Q: How does a nanobody grip a site where greasy helical side chains lie among acidic groups and exposed backbone? The target is an AlpA family phage regulatory protein from Janthinobacterium sp. FT68W.

Target sequence: MHDTKDHSVLRLPASAKKMGRANSTYWQDVKNGTVPPAIRLGKRSVGWLLAELDAILAARALASRTNTPLDIKLFVSILAGPRLSLKKCNETTEGVENV

Starting nanobody: EVQLQASGGGLVQAGGSLRLSCAASGRTSGLAIRAWFRQAPGKEREFVTAINTLRGSSSYTDSVKGRFTISRDNAKNTVYLEMNSLKPEDTAVYYCATATPADLFRLLNQEGGVYWGQGTQVTVSS

Modelled complex:
């Protein structure tokens, strides 16, 4: 019995609803870096990983309940920030840098 | 349990470079977040940088952006901090820490439930 899916993907309406935001505000949150970047699902479709949205909600809830500061942009950037140059520029011993 | 071994500290002149290492051993399953903190004399310990070793995403405190680079070698379960253009203000004990992604918030607030290594001293002379 295993109905938990760590890799579940939500489309925009469900993602925005999950975060308690209107769709347009949710997109602004993505642009501002307070929600992770969308992942590509196809040529014209994107989504968000449920596990990453859950982690953000858990952090926000804990911060609120304990009255503890949360730097949400820092949190999101560590959790799921840009994957720049992971595979192309500095793949191990290729010896090619960003110039 | 989990052990973090931080190394690579030392004395360097301003403008110089150092590379710190943080190797993890023991029960490291799920400990995908690796972070560096530092504590200068008379100051509170502060966040420097962290990386999600599964995704490769990272972030830095503003004062080190462009000078410090965090990287990973997952085969060795080791994270590196390359520190360039060092300034006297970078003088501190540098601490390595690790946590699960679920405990990232606790890590960033330096709370319990995360694992810390011993510090390594970095001294930048003018």
């Amino acid at each position: 019995m295993h109905d938990t899916k760590d890799h579940s993907v939500l489309r925009l309406p469900a993602s925005a609803k999950k975060m308690g935001r209107a769709n347009s505000t949710y997109w602004q949150d993505v642009k501002n870096g307070t929600v992770p970047p969308a992942i590509r699902l196809g040529k014209r479709s994107v989504g968000w990983l449920l596990a990453e949205l859950d982690a953000i909600l858990a952090a926000r809830a804990l911060a609120s309940r304990t009255n503890t500061p949360l730097d949400i942009k820092l949190f999101v950037s560590i959790l799921a920030g840009p994957r720049l140059s992971l595979k192309k520029c500095n793949e191990t011993t290729e010896g090619v840098e960003n110039v | 349990e989990v052990q973090l071994q931080a190394s690579g500290g030392g004395l360097v002149q301003a403008g110089g470079s150092l590379r710190l290492s943080c190797a993890a051993s023991g029960r490291t399953s799920g400990l995908a977040i690796r972070a560096w903190f530092r504590q200068a004399p008379g100051k509170e310990r502060e966040f420097v940088t962290a990386i999600n070793t599964l995704r490769g995403s990272s972030s830095y405190t503003d004062s080190v952006k462009g000078r410090f680079t965090i990287s990973r070698d997952n085969a060795k379960n080791t994270v590196y901090l390359e520190m360039n253009s060092l300034k006297p203000e970078d003088t501190a004990v540098y601490y390595c820490a690790t946590a699960t992604p679920a405990d990232l918030f606790r890590l960033l607030n330096q709370e319990g439930g995360v694992y810390w290594g011993q510090g390594t001293q970095v001294t930048v002379s003018s």

A: It has to cover the nonpolar surface without stranding polar groups. The structures and binding effects discussed here are all computed, not measured. Numbering runs sequentially along each chain, with no antibody scheme.

At the start, the binder's CDR3 residues Leu104, Phe105 and Leu108 gather around target Phe75. CDR2 hydrogen-bonds to target Ser77 and the backbone of Ile78 and Leu79, while framework Phe47 covers Leu74 and Ile78. Each mutant's changes are made to the best design so far, the template, and judged against it.

Q: What does p.Arg55Asp/p.Ser59Tyr do in CDR2?

A: The modelled interface deteriorates sharply, and the binder cannot be placed reliably. In the template, Arg55 forms a salt bridge with target Glu52, and Ser59 hydrogen-bonds to Ser77. Aspartate might repel Glu52 and tyrosine might crowd the helix, but the effects cannot be separated.

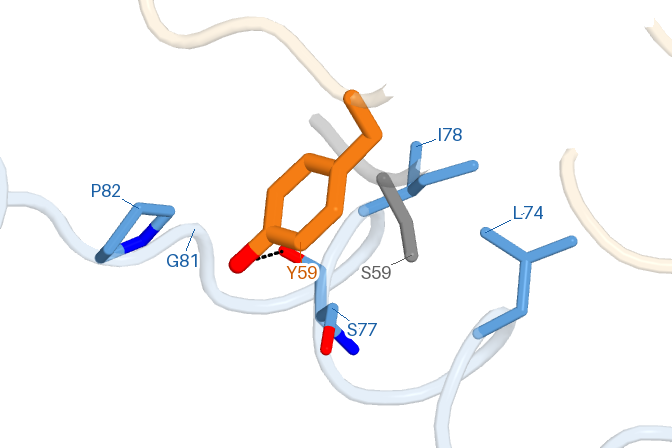
The p.Ser59Tyr change near target Ser77 and Ile78, with the old side chain gray, the new one orange and target residues blue. The close-ups each come from a single predicted structure, whose polar contacts are dashed; the description keeps to bonds found in a majority of the models.

Q: And p.Ser57Asp/p.Phe105Leu, in CDR2 and CDR3?

A: This brings a severe deterioration, again leaving no trustworthy model. Ser57 normally bonds to the target's Ile78 backbone, and Phe105 spans Ala59, Leu62, Ala63, Thr68, Leu70 and Phe75. Either a charge beside the backbone or a smaller side chain in that hydrophobic patch could be responsible.

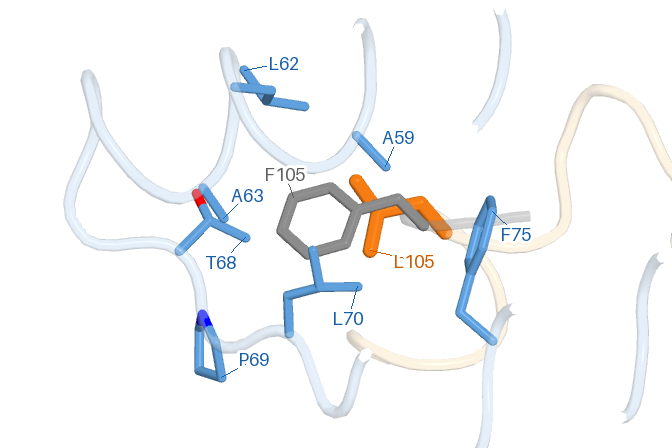
The p.Phe105Leu change among target Ala59, Leu62, Leu70 and Phe75.

Q: How does p.Leu54Ile/p.Ala102Met fare, across the same loops?

A: The modelled interface improves, and this becomes the template. Position 54 has no lasting contact with either side chain. Met102 reaches target Asp54, Ala55 and Ala58, where alanine made no steady contact. The binder also shifts, and its Leu108 leaves Leu74.

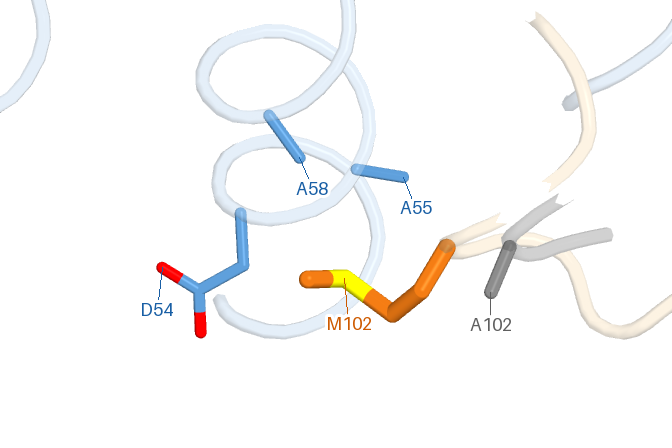
The p.Ala102Met change beside target Asp54, Ala55 and Ala58.

Q: What about p.Met102Ala alone?

A: The modelled interface deteriorates. Those three helix contacts vanish, although binder Leu108 regains Leu74. Since Ile54 is still present, this isolates a benefit of methionine, probably its reach. Met102 stays.

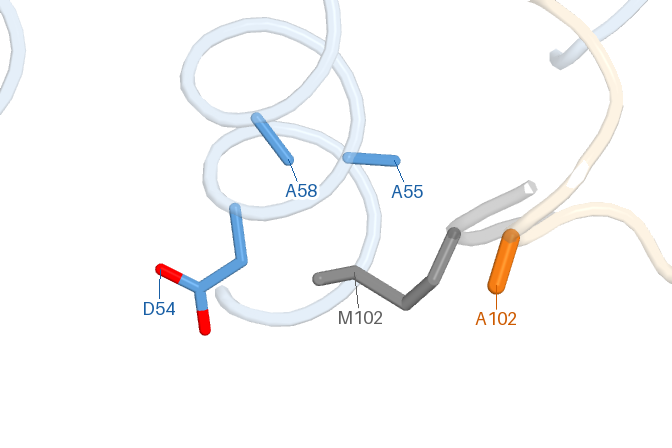
The p.Met102Ala change opposite target Asp54, Ala55 and Ala58.

Q: What comes of p.Asn52Tyr/p.Pro101Leu, in CDR2 and CDR3?

A: An improvement in the modelled interface, so both enter the template. Asn52 bonded to the target's Leu79 backbone; Tyr52 instead hydrogen-bonds to Glu52 and lies against Ile78 and Leu79. Where proline only grazed the surface, Leu101 settles onto Ala51, Glu52, Ala55 and Leu79. Binder Arg55 also gains bonds to the Pro37 and Leu79 backbone. The larger side chains plausibly fill space between the helices, though neither earns individual credit.

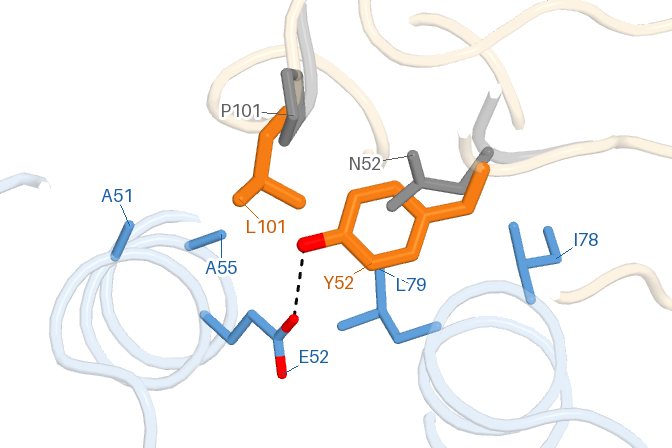
The p.Asn52Tyr/p.Pro101Leu changes near target Ala51, Glu52, Ala55 and Leu79.

Q: What happens with p.Ser59Ile in CDR2?

A: The modelled interface holds about level, and the template keeps serine. Isoleucine gives up the hydrogen bond to target Ser77 but still touches Ser77 and Ile78, and adds Gly81. That bond seems dispensable, perhaps offset by nonpolar contact.

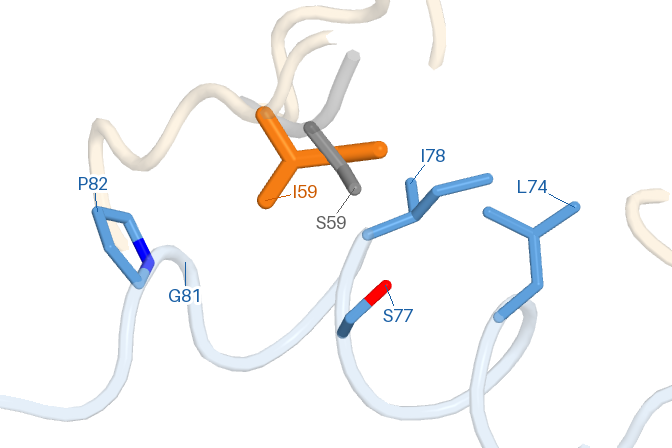
The p.Ser59Ile change beside target Ser77, Ile78 and Gly81.

Q: And p.Leu108His in CDR3?

A: The modelled interface deteriorates greatly. Leucine covers target Leu74, Phe75 and Ile78, whereas histidine retains only Phe75, and binder Phe47 loses Ile78 too. A polar ring probably suits this greasy helix face poorly.

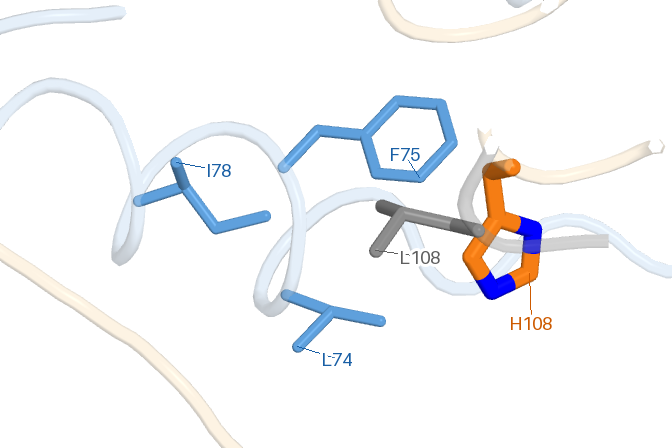
The p.Leu108His change facing target Leu74, Phe75 and Ile78.

Q: Back in CDR2, what of p.Ser59Trp?

A: A large deterioration follows. Tryptophan touches only target Ile78, losing Ser77, and the binder shifts so that its Phe47 and Ala50 come off the helix. Since isoleucine is tolerated here, bulk is a likelier cause than the missing hydrogen bond.

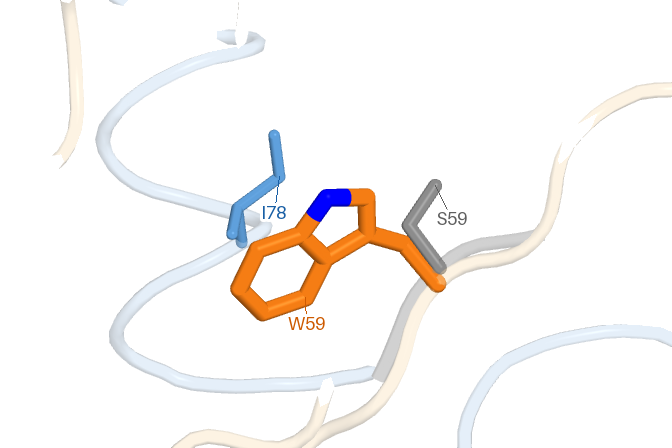
The p.Ser59Trp change by target Ile78, with the old binder laid onto the new pose.

Q: How does CDR3 take p.Leu101Met/p.Leu104Ile?

A: The modelled interface deteriorates steeply. Met101 keeps leucine's four partners, while Ile104 holds target Phe75 and trades Ile78 for Leu79. Branching nearer the backbone may spoil the fit at 104, but these modest differences do not explain so large a loss or assign it to one change.

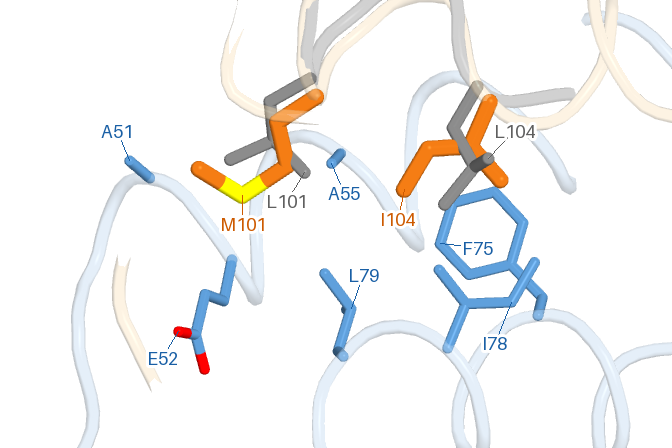
The p.Leu101Met/p.Leu104Ile changes near target Ala55, Phe75, Ile78 and Leu79.

Q: What does p.Glu111Met do, further along CDR3?

A: It improves the modelled interface and joins the template. Glutamate only brushed target Leu62 and Thr68, while methionine rests against Thr68. An uncharged, flexible chain is probably easier to shelter from water at this edge of the hydrophobic patch.

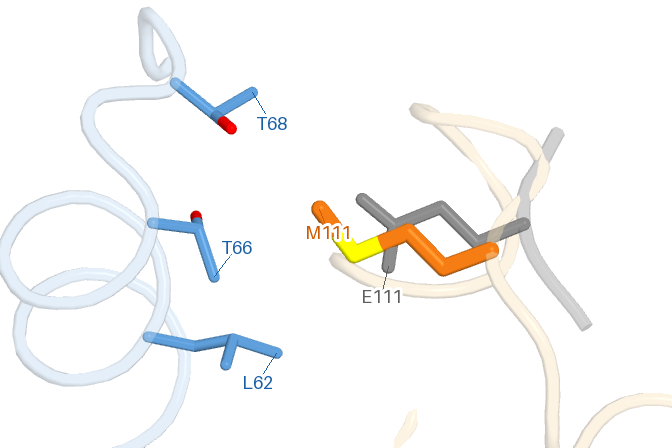
The p.Glu111Met change near target Leu62, Thr66 and Thr68.

Q: And p.Arg106Lys in that loop?

A: The modelled interface is essentially unchanged, so arginine remains. Both residues lean on target Leu62, suggesting that either long, positively charged chain serves.

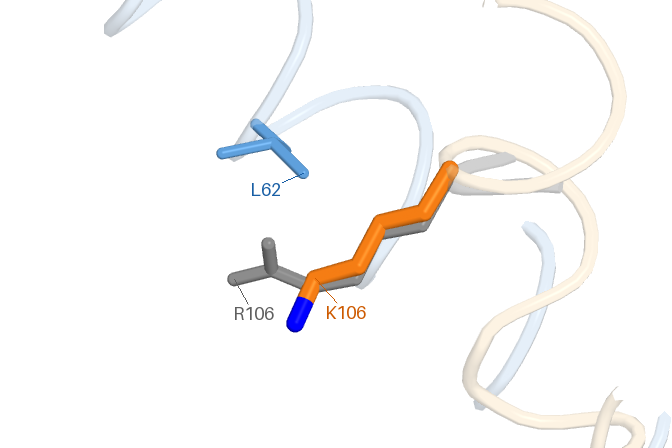
The p.Arg106Lys change beside target Leu62.

Q: What follows from p.Arg55Ser/p.Ser58Glu in CDR2?

A: The modelled interface deteriorates. Ser55 keeps the bond to the target's Leu79 backbone but loses the Pro37 bond and the Glu52 salt bridge. Position 58 only skims the target in either form, and the binder shifts. Losing arginine's reach and charge is a plausible cause, though the added glutamate may contribute.

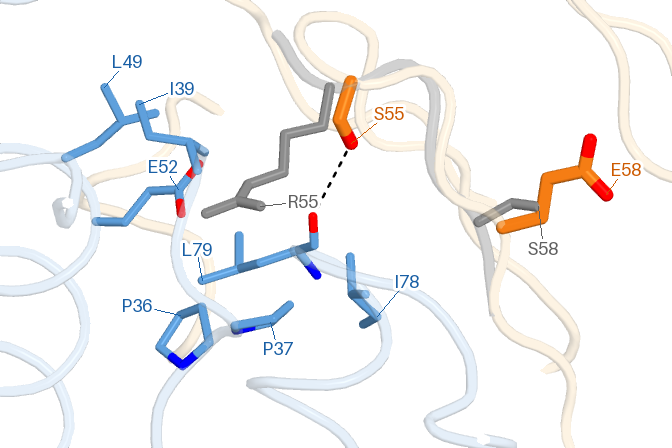
The p.Arg55Ser/p.Ser58Glu changes with target Pro37, Glu52 and Leu79.

Q: How about p.Tyr52His/p.Leu101Ala, in CDR2 and CDR3?

A: Here the modelled interface deteriorates. His52 loses the hydrogen bond to target Glu52 and touches only Leu79, while Ala101 scarcely reaches Ala55 and Leu79. Binder Arg55 and Ser57 also lose bonds to the target backbone. Together, the smaller residues seem to leave this region underfilled.

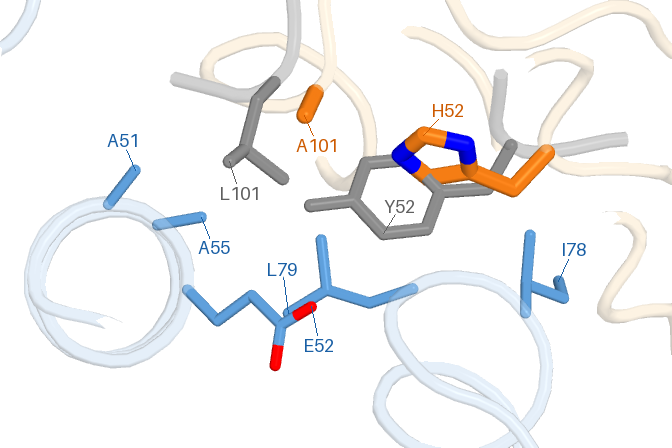
The p.Tyr52His/p.Leu101Ala changes near target Glu52, Ala55 and Leu79.

Q: What does p.Leu104Tyr do in CDR3?

A: It causes a major deterioration. Leucine nestles among target Phe75, Ile78 and Leu79; tyrosine loses Leu79, and binder Phe47 and Ser57 lose contacts as well. The ring is probably the wrong size and shape for this niche.

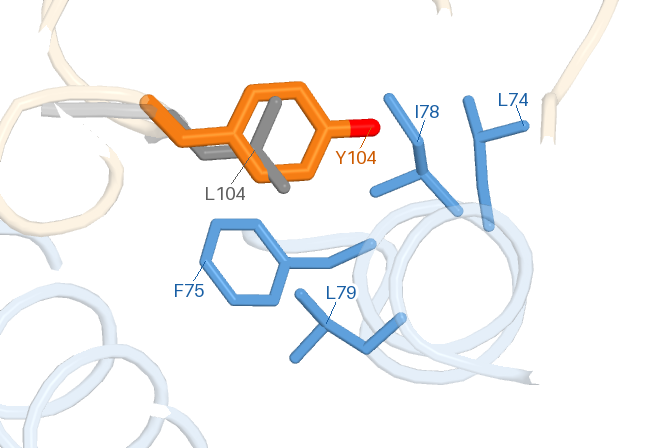
The p.Leu104Tyr change among target Phe75, Ile78 and Leu79.

Q: And p.Leu104Arg?

A: The modelled interface again deteriorates sharply. Arginine hydrogen-bonds to the target's Phe75 backbone but loses Leu79, and the binder moves, pulling its Phe47 and Ala50 away from Ile78. One bond apparently cannot pay for a long, charged chain in a snug nonpolar site.

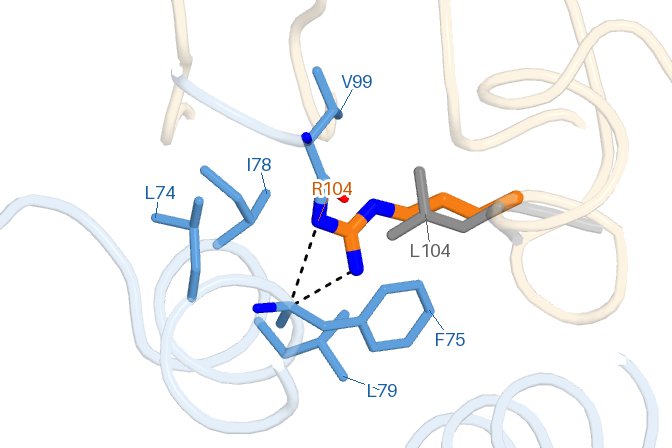
The p.Leu104Arg change among target Phe75, Ile78 and Leu79.

Q: What is the result of p.Tyr52Phe/p.Leu108Phe, in CDR2 and CDR3?

A: A large deterioration of the modelled interface. Lacking the hydroxyl, Phe52 loses target Glu52, and Phe108 loses Leu74. The binder shifts, and its Arg55 and Ser57 each drop a bond to the target backbone. The missing hydroxyl, the bulkier ring at 108 or both could be to blame.

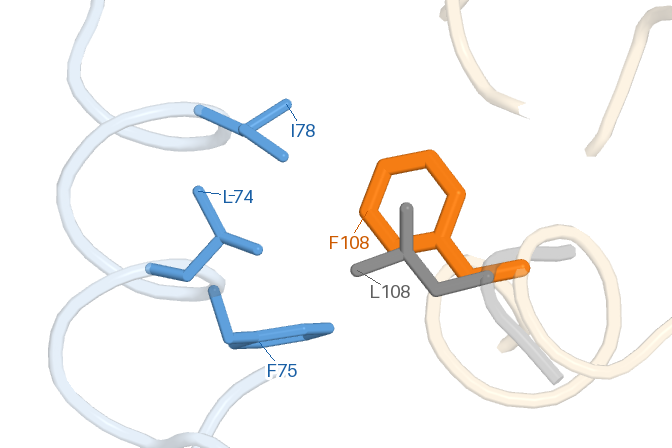
The p.Tyr52Phe/p.Leu108Phe changes, shown at position 108 with target Leu74, Phe75 and Ile78.

Q: Which design comes out best overall?

A: The one carrying p.Asn52Tyr/p.Leu54Ile/p.Pro101Leu/p.Ala102Met/p.Glu111Met. Its modelled interface is greatly improved over the start and is predicted with confidence.

Final nanobody: EVQLQASGGGLVQAGGSLRLSCAASGRTSGLAIRAWFRQAPGKEREFVTAIYTIRGSSSYTDSVKGRFTISRDNAKNTVYLEMNSLKPEDTAVYYCATATLMDLFRLLNQMGGVYWGQGTQVTVSS

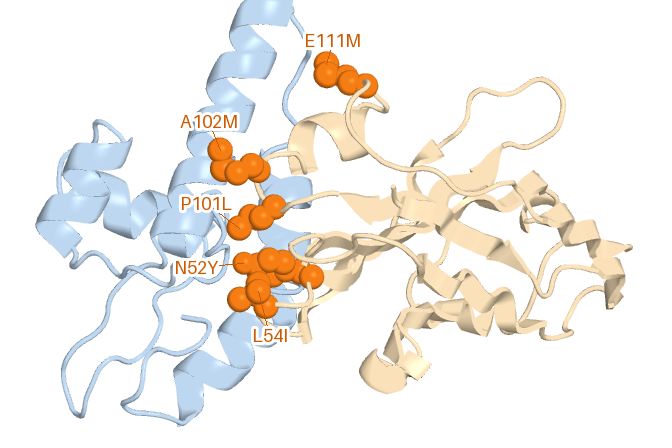
The whole final complex, with the target pale blue, the binder pale orange and side chains that differ from the start as orange spheres.

Q: So what does this target want from a binder?

A: The predictions favor a closely fitted hydrophobic core: leucines at binder positions 104 and 108 against target Leu74, Phe75, Ile78 and Leu79, supported by Phe47. Methionines at 102 and 111 extend the coverage to Ala55 and Thr68. With less certainty, because they change only in pairs, the models also favor Phe105 over the Leu62 patch, Leu101 beside Ala55, Tyr52 and Arg55 bonding to target Glu52, and Ser57 against the backbone.

Binder position 59 accepts serine or isoleucine, and 106 arginine or lysine. The predictions argue against very bulky rings at 59, aromatic or charged residues at 104, a polar ring at 108 and shrinking 102 to alanine.